# Mutational analysis of a minibinder against MraZ

The target was the transcriptional regulator MraZ from Gammaproteobacteria.

Target sequence: MFRGYDELTMDAKGRIGLPTRYHDRVLAECQGKFVLTVDLREPCLVLYPLTEWEGIEARFNALPGSNPAIAMLKRRILGYATEISLDSAGRFLISPELRQFARLDKHVVLAGQGKKCEIWLKATWDALQAQILAEDFSAADLAQAIDTLAL

Starting binder sequence: GKEELKKVYEDVKKEYKIAKEKLEKGELTERQAENINGGLSSELEDLYKDLGSKAGEKYKIKRVKTLKEFKEFLKEVEKALEEIEKLLKQ

Co-folded model of the target and the binder:
Amino acid sequence: MFRGYDELTMDAKGRIGLPTRYHDRVLAECQGKFVLTVDLREPCLVLYPLTEWEGIEARFNALPGSNPAIAMLKRRILGYATEISLDSAGRFLISPELRQFARLDKHVVLAGQGKKCEIWLKATWDALQAQILAEDFSAADLAQAIDTLAL
Amino acid sequence: GKEELKKVYEDVKKEYKIAKEKLEKGELTERQAENINGGLSSELEDLYKDLGSKAGEKYKIKRVKTLKEFKEFLKEVEKALEEIEKLLKQ
Repeated sequence: MFRGYDELTMDAKGRIGLPTRYHDRVLAECQGKFVLTVDLREPCLVLYPLTEWEGIEARFNALPGSNPAIAMLKRRILGYATEISLDSAGRFLISPELRQFARLDKHVVLAGQGKKCEIWLKATWDALQAQILAEDFSAADLAQAIDTLAL
Repeated sequence: GKEELKKVYEDVKKEYKIAKEKLEKGELTERQAENINGGLSSELEDLYKDLGSKAGEKYKIKRVKTLKEFKEFLKEVEKALEEIEKLLKQ
């Protein structure tokens, strides 16, 4: 569902607008309801349609609660998780805590990642894109991953 | 307070000017204009609301799809910024 990226402006109250090309499908599939949380490794936020999130949460709840690594993942991913809804203008609020986590300012990037979106500070996103362009794709592990994807 | 609203006003005015310059230089795609329209509309709605005016309600649902529509939208933004400036002086 989600692909490509959009440069968006966050308003003074911390809201961003979901790009209009997604509106019909997200209203049909999840009634405009999402969960916003943090990424495990990157300094970005992750936006899941609620229906997708429920599958993730069910898989988390099926894992052994006594495993310390699973407990840590739950604290981070479920701990930051916030349900949000699109307003009538297709906007949603990013809480101050989540804005602080991703160091968001006015200029953000919404990046489609298939079943979810990422939300990045634009400056961090641009630096990452520059790093990817400078990457040596001839390294054996990376070249194999590229061949697997038929790129 | 009113000083915080003045800072938001100046930021919106700056965004308007950047968008206008990019449009005049042919540097905007329709997708970029649509996203800028959304951002500016949201900020104008809030500025008017915070100043006690209902004039900003028209921005809540207005979306543009073409660069021609975006050009007309920017003319409305210029008028809105003039009205907001007057409200800030009251």

All structures and binding outcomes described here were predicted by computation, not measured.

## Candidate 1: Arg31→Trp

The mutation Arg31→Trp, in binder helix 2, ranked far lower than the starting design. Arginine had formed a salt bridge with target Asp6 and a hydrogen bond to the backbone of target Tyr5, despite lying near the target's positive Arg21. With tryptophan, the binder could not be placed reliably, possibly because a bulky, neutral ring cannot reproduce those polar contacts.

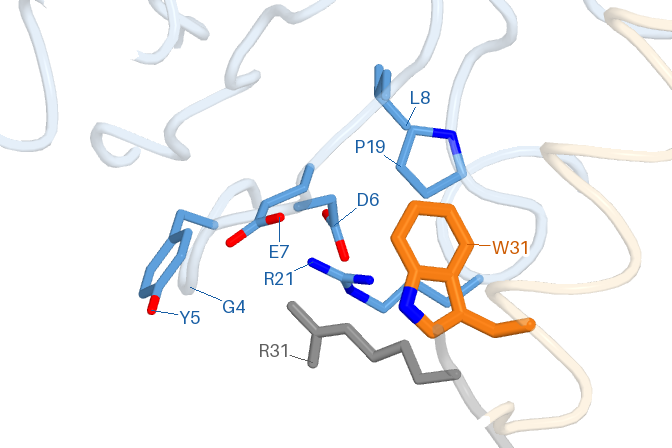
Arg31→Trp near target Tyr5, Asp6 and Arg21, with the old side chain gray, the new one orange and target residues blue. Dashes in these pictures mark polar contacts in a single prediction; a bond that most other predictions lack is treated as absent in the text.

## Candidate 2: Gly38→Val/Arg63→Gln

Predicted binding improved with Gly38→Val/Arg63→Gln, which became the running best. In helix 2, glycine had made no persistent contact, whereas valine rested against target Arg91. Loop position 63 only grazed the target before and after. Nearby, binder Glu45 gained a salt bridge to target Arg15, although binder Glu34 lost its hold on target Thr20. The added packing was a plausible cause, but neither mutation was tested alone.

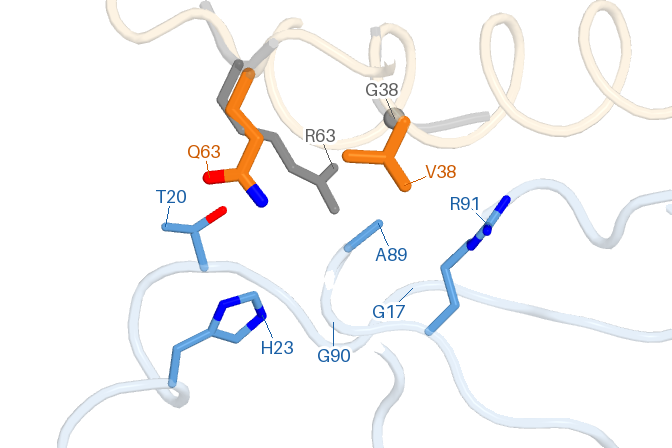
Gly38→Val/Arg63→Gln with target Thr20, His23, Ala89 and Arg91.

## Candidate 3: Val38→Phe

Val38→Phe scored below the running best. The ring reached beyond target Arg91 to Gly17, Ala89 and Gly90, but salt bridges from binder Glu15 to target Lys106 and from binder Glu45 to target Arg15 disappeared. The larger side chain may have gained local contact at the expense of the overall fit.

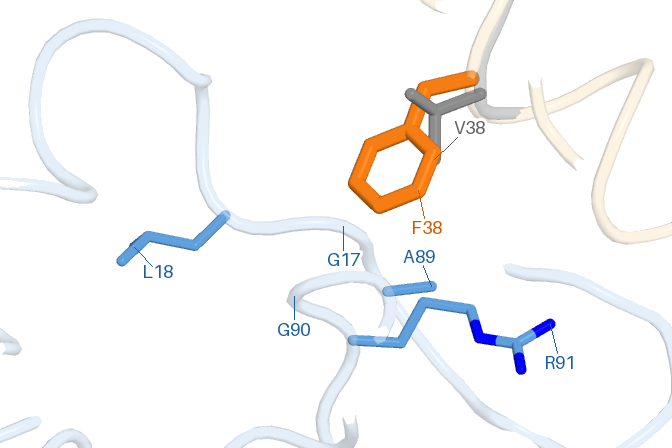
Val38→Phe beside target Gly17, Ala89, Gly90 and Arg91.

## Candidate 4: Glu43→Asp/Lys49→Val

The predicted effect of Glu43→Asp/Lys49→Val, both in helix 2, was positive, and the pair was carried forward. The shorter aspartate kept glutamate's contact with target Asp11 and its salt bridge to target Lys106, and added a hydrogen bond to the backbone of target Ala12. Lys49 had only brushed target Lys13, and valine made no lasting contact.

Elsewhere, binder Glu15 traded its pairing with target Lys106 for a hydrogen bond to target His107, and binder Asp50 paired with target Lys13. A closer fit to the target loop around Ala12 may explain the gain, though the mutations were not separated.

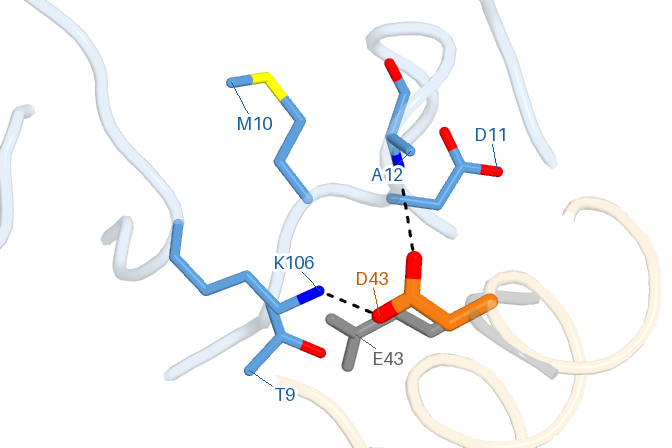
Glu43→Asp with target Asp11, Ala12 and Lys106.

## Candidate 5: Glu15→Ser/Gln63→Met

Glu15→Ser/Gln63→Met greatly reduced predicted binding. In helix 1, the short serine gave up glutamate's hydrogen bond to target His107, and binder Val8 came away from target Ala12. Methionine, like glutamine, stayed at the fringe near target Thr20. Loosening of helix 1 was a reasonable explanation, but a cost from methionine could not be excluded.

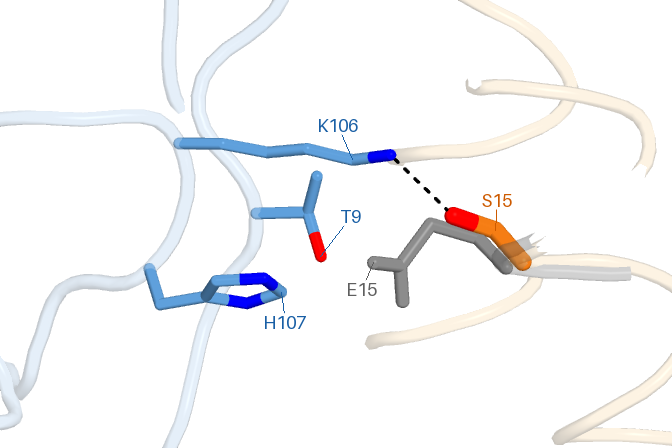
Glu15→Ser near target Lys106 and His107.

## Candidate 6: Glu34→Gln

Predicted binding was essentially unchanged by Glu34→Gln in helix 2, and the mutation was not kept. A hydrogen bond to target Thr20 faded to a glancing contact. Binder Gln63 gained a hydrogen bond to the backbone of target Ala89, while binder Asp50 lost its salt bridge to target Lys13. The charge at position 34 appeared dispensable.

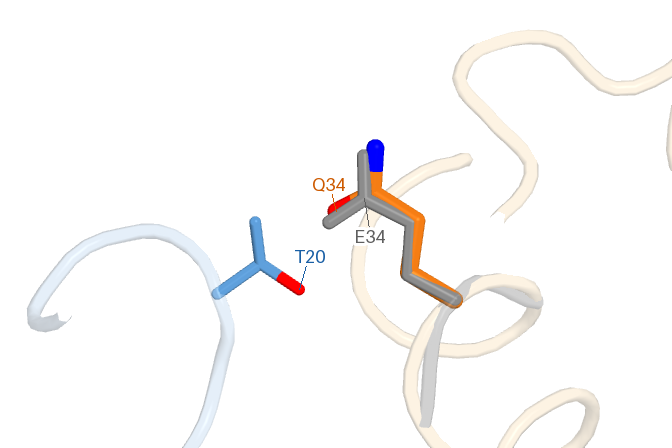
Glu34→Gln beside target Thr20.

## Candidate 7: Glu34→Gln/Asp50→Ser

Glu34→Gln/Asp50→Ser scored far below the running best. Glutamine retained the hydrogen bond to target Thr20, but serine, further along helix 2, lost aspartate's salt bridge to target Lys13. Since Glu34→Gln alone had been neutral, Asp50→Ser or the combination was implicated. The missing bridge was an incomplete explanation, because candidate 6 had lost it without penalty.

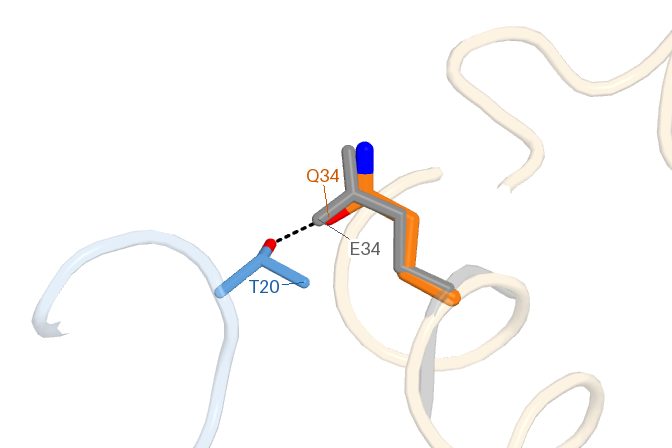
The Glu34→Gln mutation of this pair, with target Thr20.

## Candidate 8: Glu34→Ala/Asn35→Gln

For Glu34→Ala/Asn35→Gln, the predicted effect was strongly negative. Glu34 had hydrogen-bonded to target Thr20, while Asn35 had hydrogen-bonded to Asp6 and lain against Leu8 on a target strand. No dependable model of the new complex emerged. Lengthening the amide side chain may have spoiled its fit to the strand, although alanine also removed a polar group.

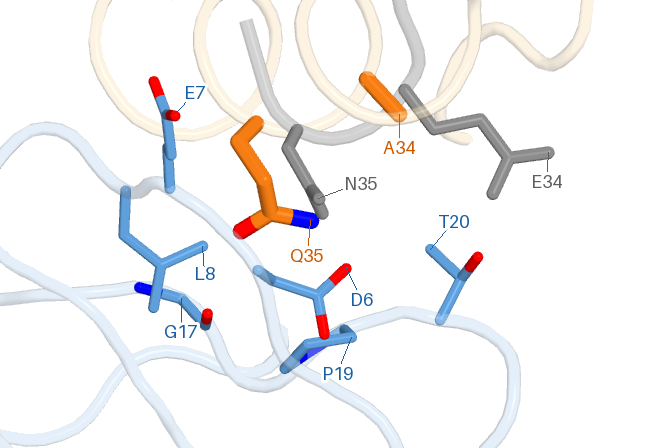
Glu34→Ala/Asn35→Gln with target Asp6, Leu8 and Thr20.

## Candidate 9: Arg31→Met/Glu45→Met

Arg31→Met/Glu45→Met was expected to hurt binding severely. These helix 2 residues had supplied salt bridges at separate sites, Arg31 to target Asp6 and Glu45 to target Arg15 and Arg91. Methionine offers length without charge, so both attachments were probably lost, but the binder's position was too uncertain to show this.

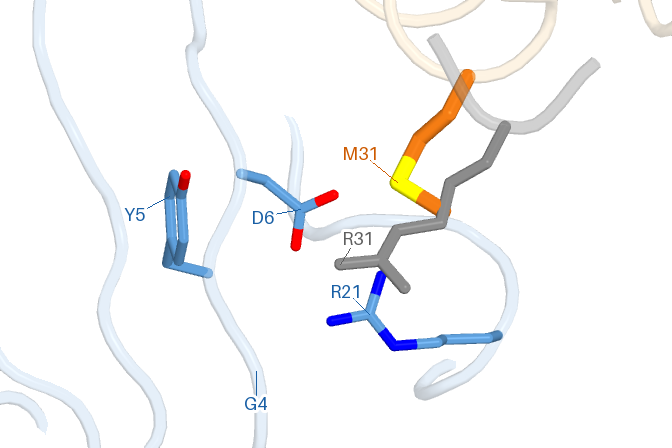
Arg31→Met near target Tyr5, Asp6 and Arg21.

## Candidate 10: Asp46→Ile

Asp46→Ile, in helix 2, ranked higher and became the running best. Aspartate had formed a salt bridge with target Arg15 but also sat close to the negative charge of target Asp11. Isoleucine lay against the target loop of Asp11, Ala12 and Lys13, and the binder's own Asp11 gained contact with target Lys106. Relief of repulsion and better packing apparently outweighed the loss of both that bridge and the one from binder Asp50 to target Lys13.

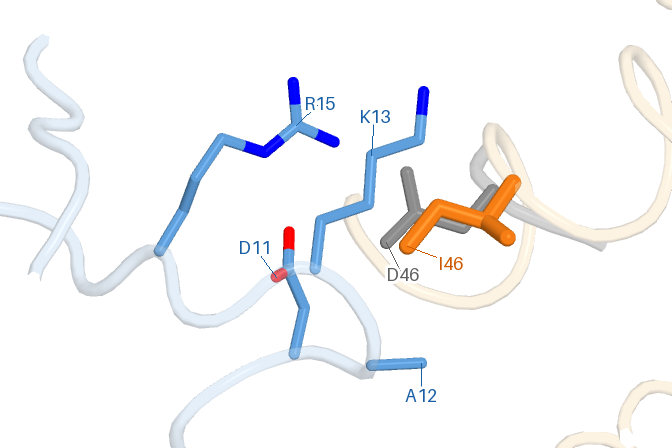
Asp46→Ile with target Asp11, Ala12, Lys13 and Arg15.

## Candidate 11: Glu34→Gln

On the new running best, Glu34→Gln ranked about level and was not adopted. Both side chains merely skimmed target Thr20, which again suggested little role for this charge.

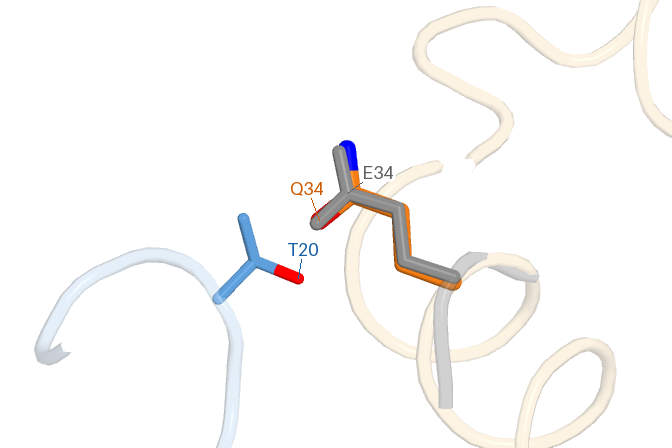
Glu34→Gln next to target Thr20.

## Candidate 12: Ile18→Lys/Glu34→Gln

With Ile18→Lys/Glu34→Gln, predicted binding was sharply reduced. Ile18 in helix 1 had made no consistent target contact, and lysine only grazed target His107. Position 34 remained marginal, but binder loop residue Ile61 lost its packing against target Ala89 and Arg91. The neutral result of candidate 11 pointed toward the lysine, whose direct contacts did not explain the drop. Its charge may have disturbed the binder's own packing.

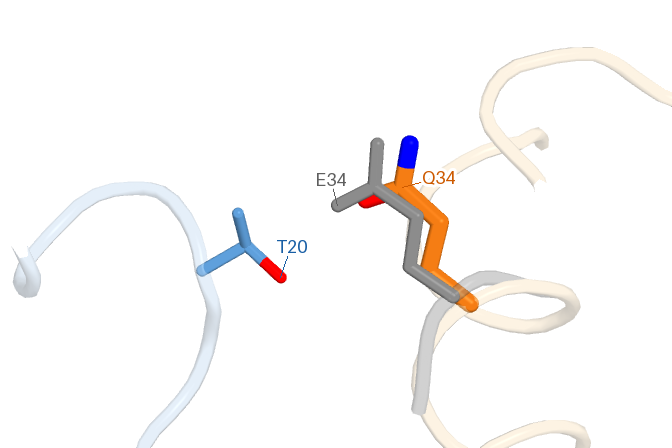
The Glu34→Gln mutation of this candidate, beside target Thr20.

## Candidate 13: Arg31→Met/Gly39→Tyr

Arg31→Met/Gly39→Tyr ranked far lower than the running best. Glycine in helix 2 had scarcely reached target Thr9, whereas tyrosine covered target Thr9, Met10, Asp11 and Lys106. However, methionine lost arginine's bonds to target Tyr5 and Asp6, binder Asn35 lost its hydrogen bond to that aspartate, and binder Asp43 lost its salt bridge to target Lys106. The new packing seemingly could not repay these polar losses, to which either mutation may have contributed.

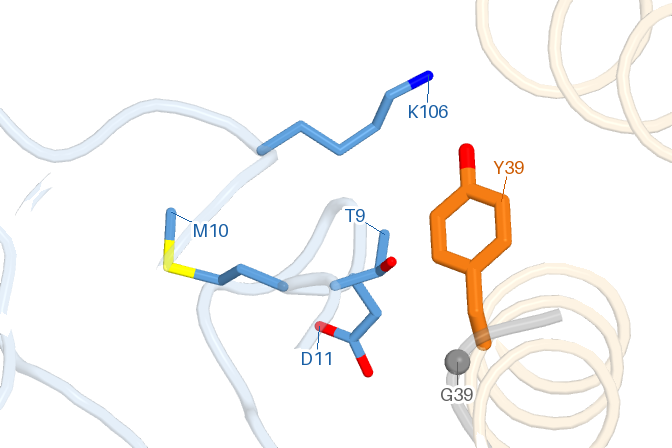
Gly39→Tyr with target Thr9, Met10, Asp11 and Lys106.

## Candidate 14: Glu45→Trp

Glu45→Trp had a large negative predicted effect. Glutamate had paired with target Arg15 and Arg91, and the mutant gave no trustworthy binding arrangement. This single mutation suggested that a large, neutral ring was a poor substitute for an acid beside these arginines.

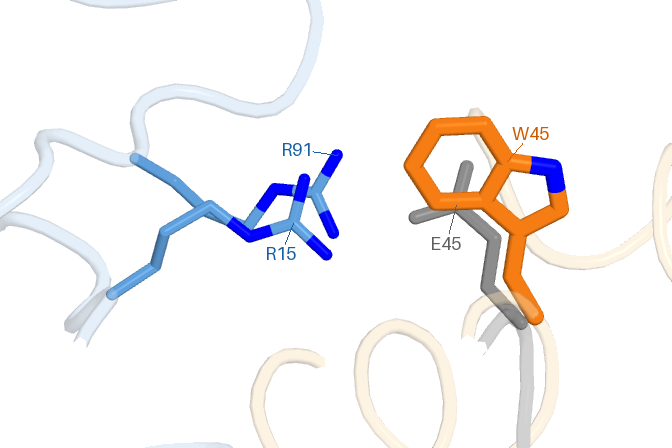
Glu45→Trp laid onto the earlier design's pose, with target Arg15 and Arg91.

## Candidate 15: Arg31→Val/Glu45→Asp

The candidate carrying Arg31→Val/Glu45→Asp scored far below the running best. Valine hardly reached target Asp6 and Arg21, losing arginine's polar bonds. Aspartate preserved the charge at position 45 but not the salt bridges to target Arg15 and Arg91, presumably because it was too short. Binder Ser42 gained a hydrogen bond to target Arg15. The penalty could not be divided between the mutations.

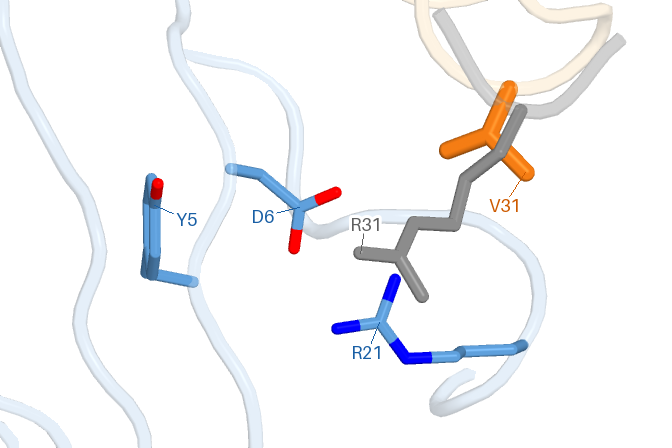
Arg31→Val near target Tyr5, Asp6 and Arg21.

## Candidate 16: Arg31→Ser/Ile46→Asp

Arg31→Ser/Ile46→Asp was expected to hurt binding greatly. Serine lost the bonds to target Tyr5 and Asp6. Aspartate paired with target Lys13 and Arg15 but restored the like charge beside target Asp11, while binder Glu45 lost its bridge to target Arg15. Both mutations probably contributed, as one removed Arg31 and the other reversed candidate 10.

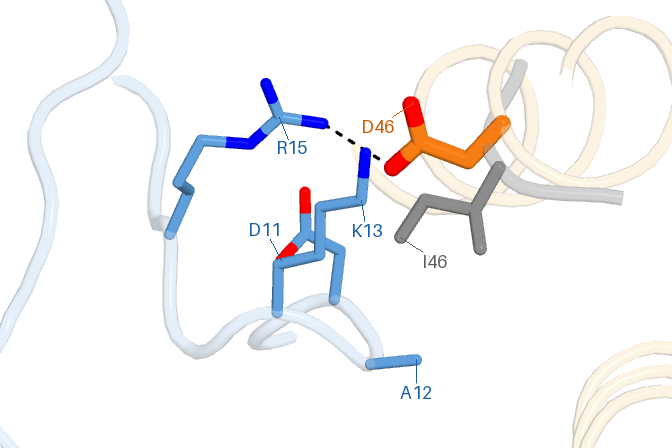
Ile46→Asp with target Asp11, Ala12, Lys13 and Arg15.

## Candidate 17: Ser42→Lys/Ile46→Phe

Predicted binding was much reduced by Ser42→Lys/Ile46→Phe. The small Ser42 in helix 2 had rested against target Asp11 and hydrogen-bonded to target Arg91, while Ile46 had covered the adjoining target loop. The mutant could not be positioned with confidence. Lysine may have been repelled by target Arg91, or either larger side chain may have crowded the interface.

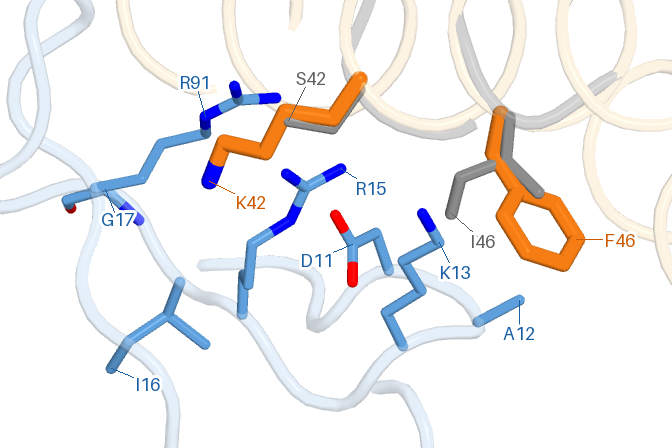
Ser42→Lys/Ile46→Phe laid onto the earlier design's pose, with target Asp11, Lys13, Arg15 and Arg91.

## The final design

Candidate 10 was the best overall and ranked far higher than the start, with a confidently predicted interface. It carried Gly38→Val/Glu43→Asp/Asp46→Ile/Lys49→Val/Arg63→Gln.

Final binder sequence: GKEELKKVYEDVKKEYKIAKEKLEKGELTERQAENINVGLSSDLEILYVDLGSKAGEKYKIKQVKTLKEFKEFLKEVEKALEEIEKLLKQ

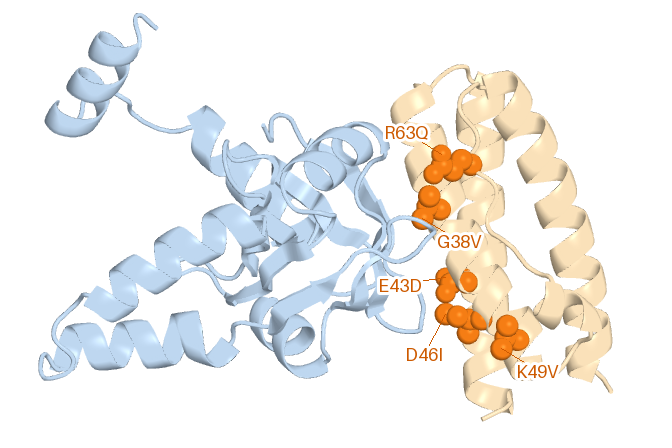
The final complex, with the target pale blue, the binder pale orange and side chains that differ from the start as orange spheres.

## What MraZ wants from a binder

The predictions favored an interface carried by binder helix 2, with long, charged side chains at separate sites: Arg31 for target Tyr5 and Asp6, and Glu45 for target Arg15 and Arg91. Between them, the best design used compact polar residues: Asn35 against target Asp6, Ser42 against target Arg91, and Asp43 against target Ala12 and Lys106. Branched hydrophobic side chains suited position 38, on target Arg91, and position 46, on the target loop from Asp11 to Lys13. Binder Glu15 appeared to add support at target His107, while position 34 accepted glutamate or glutamine.

The predictions disfavored every tested replacement of binder Arg31 or Glu45, phenylalanine at position 38, and aspartate at position 46. Paired mutations also argued, less directly, against lysine at binder positions 18 and 42 and serine at positions 15 and 50. Added bulk was not favored where existing salt bridges and hydrogen bonds were lost with it.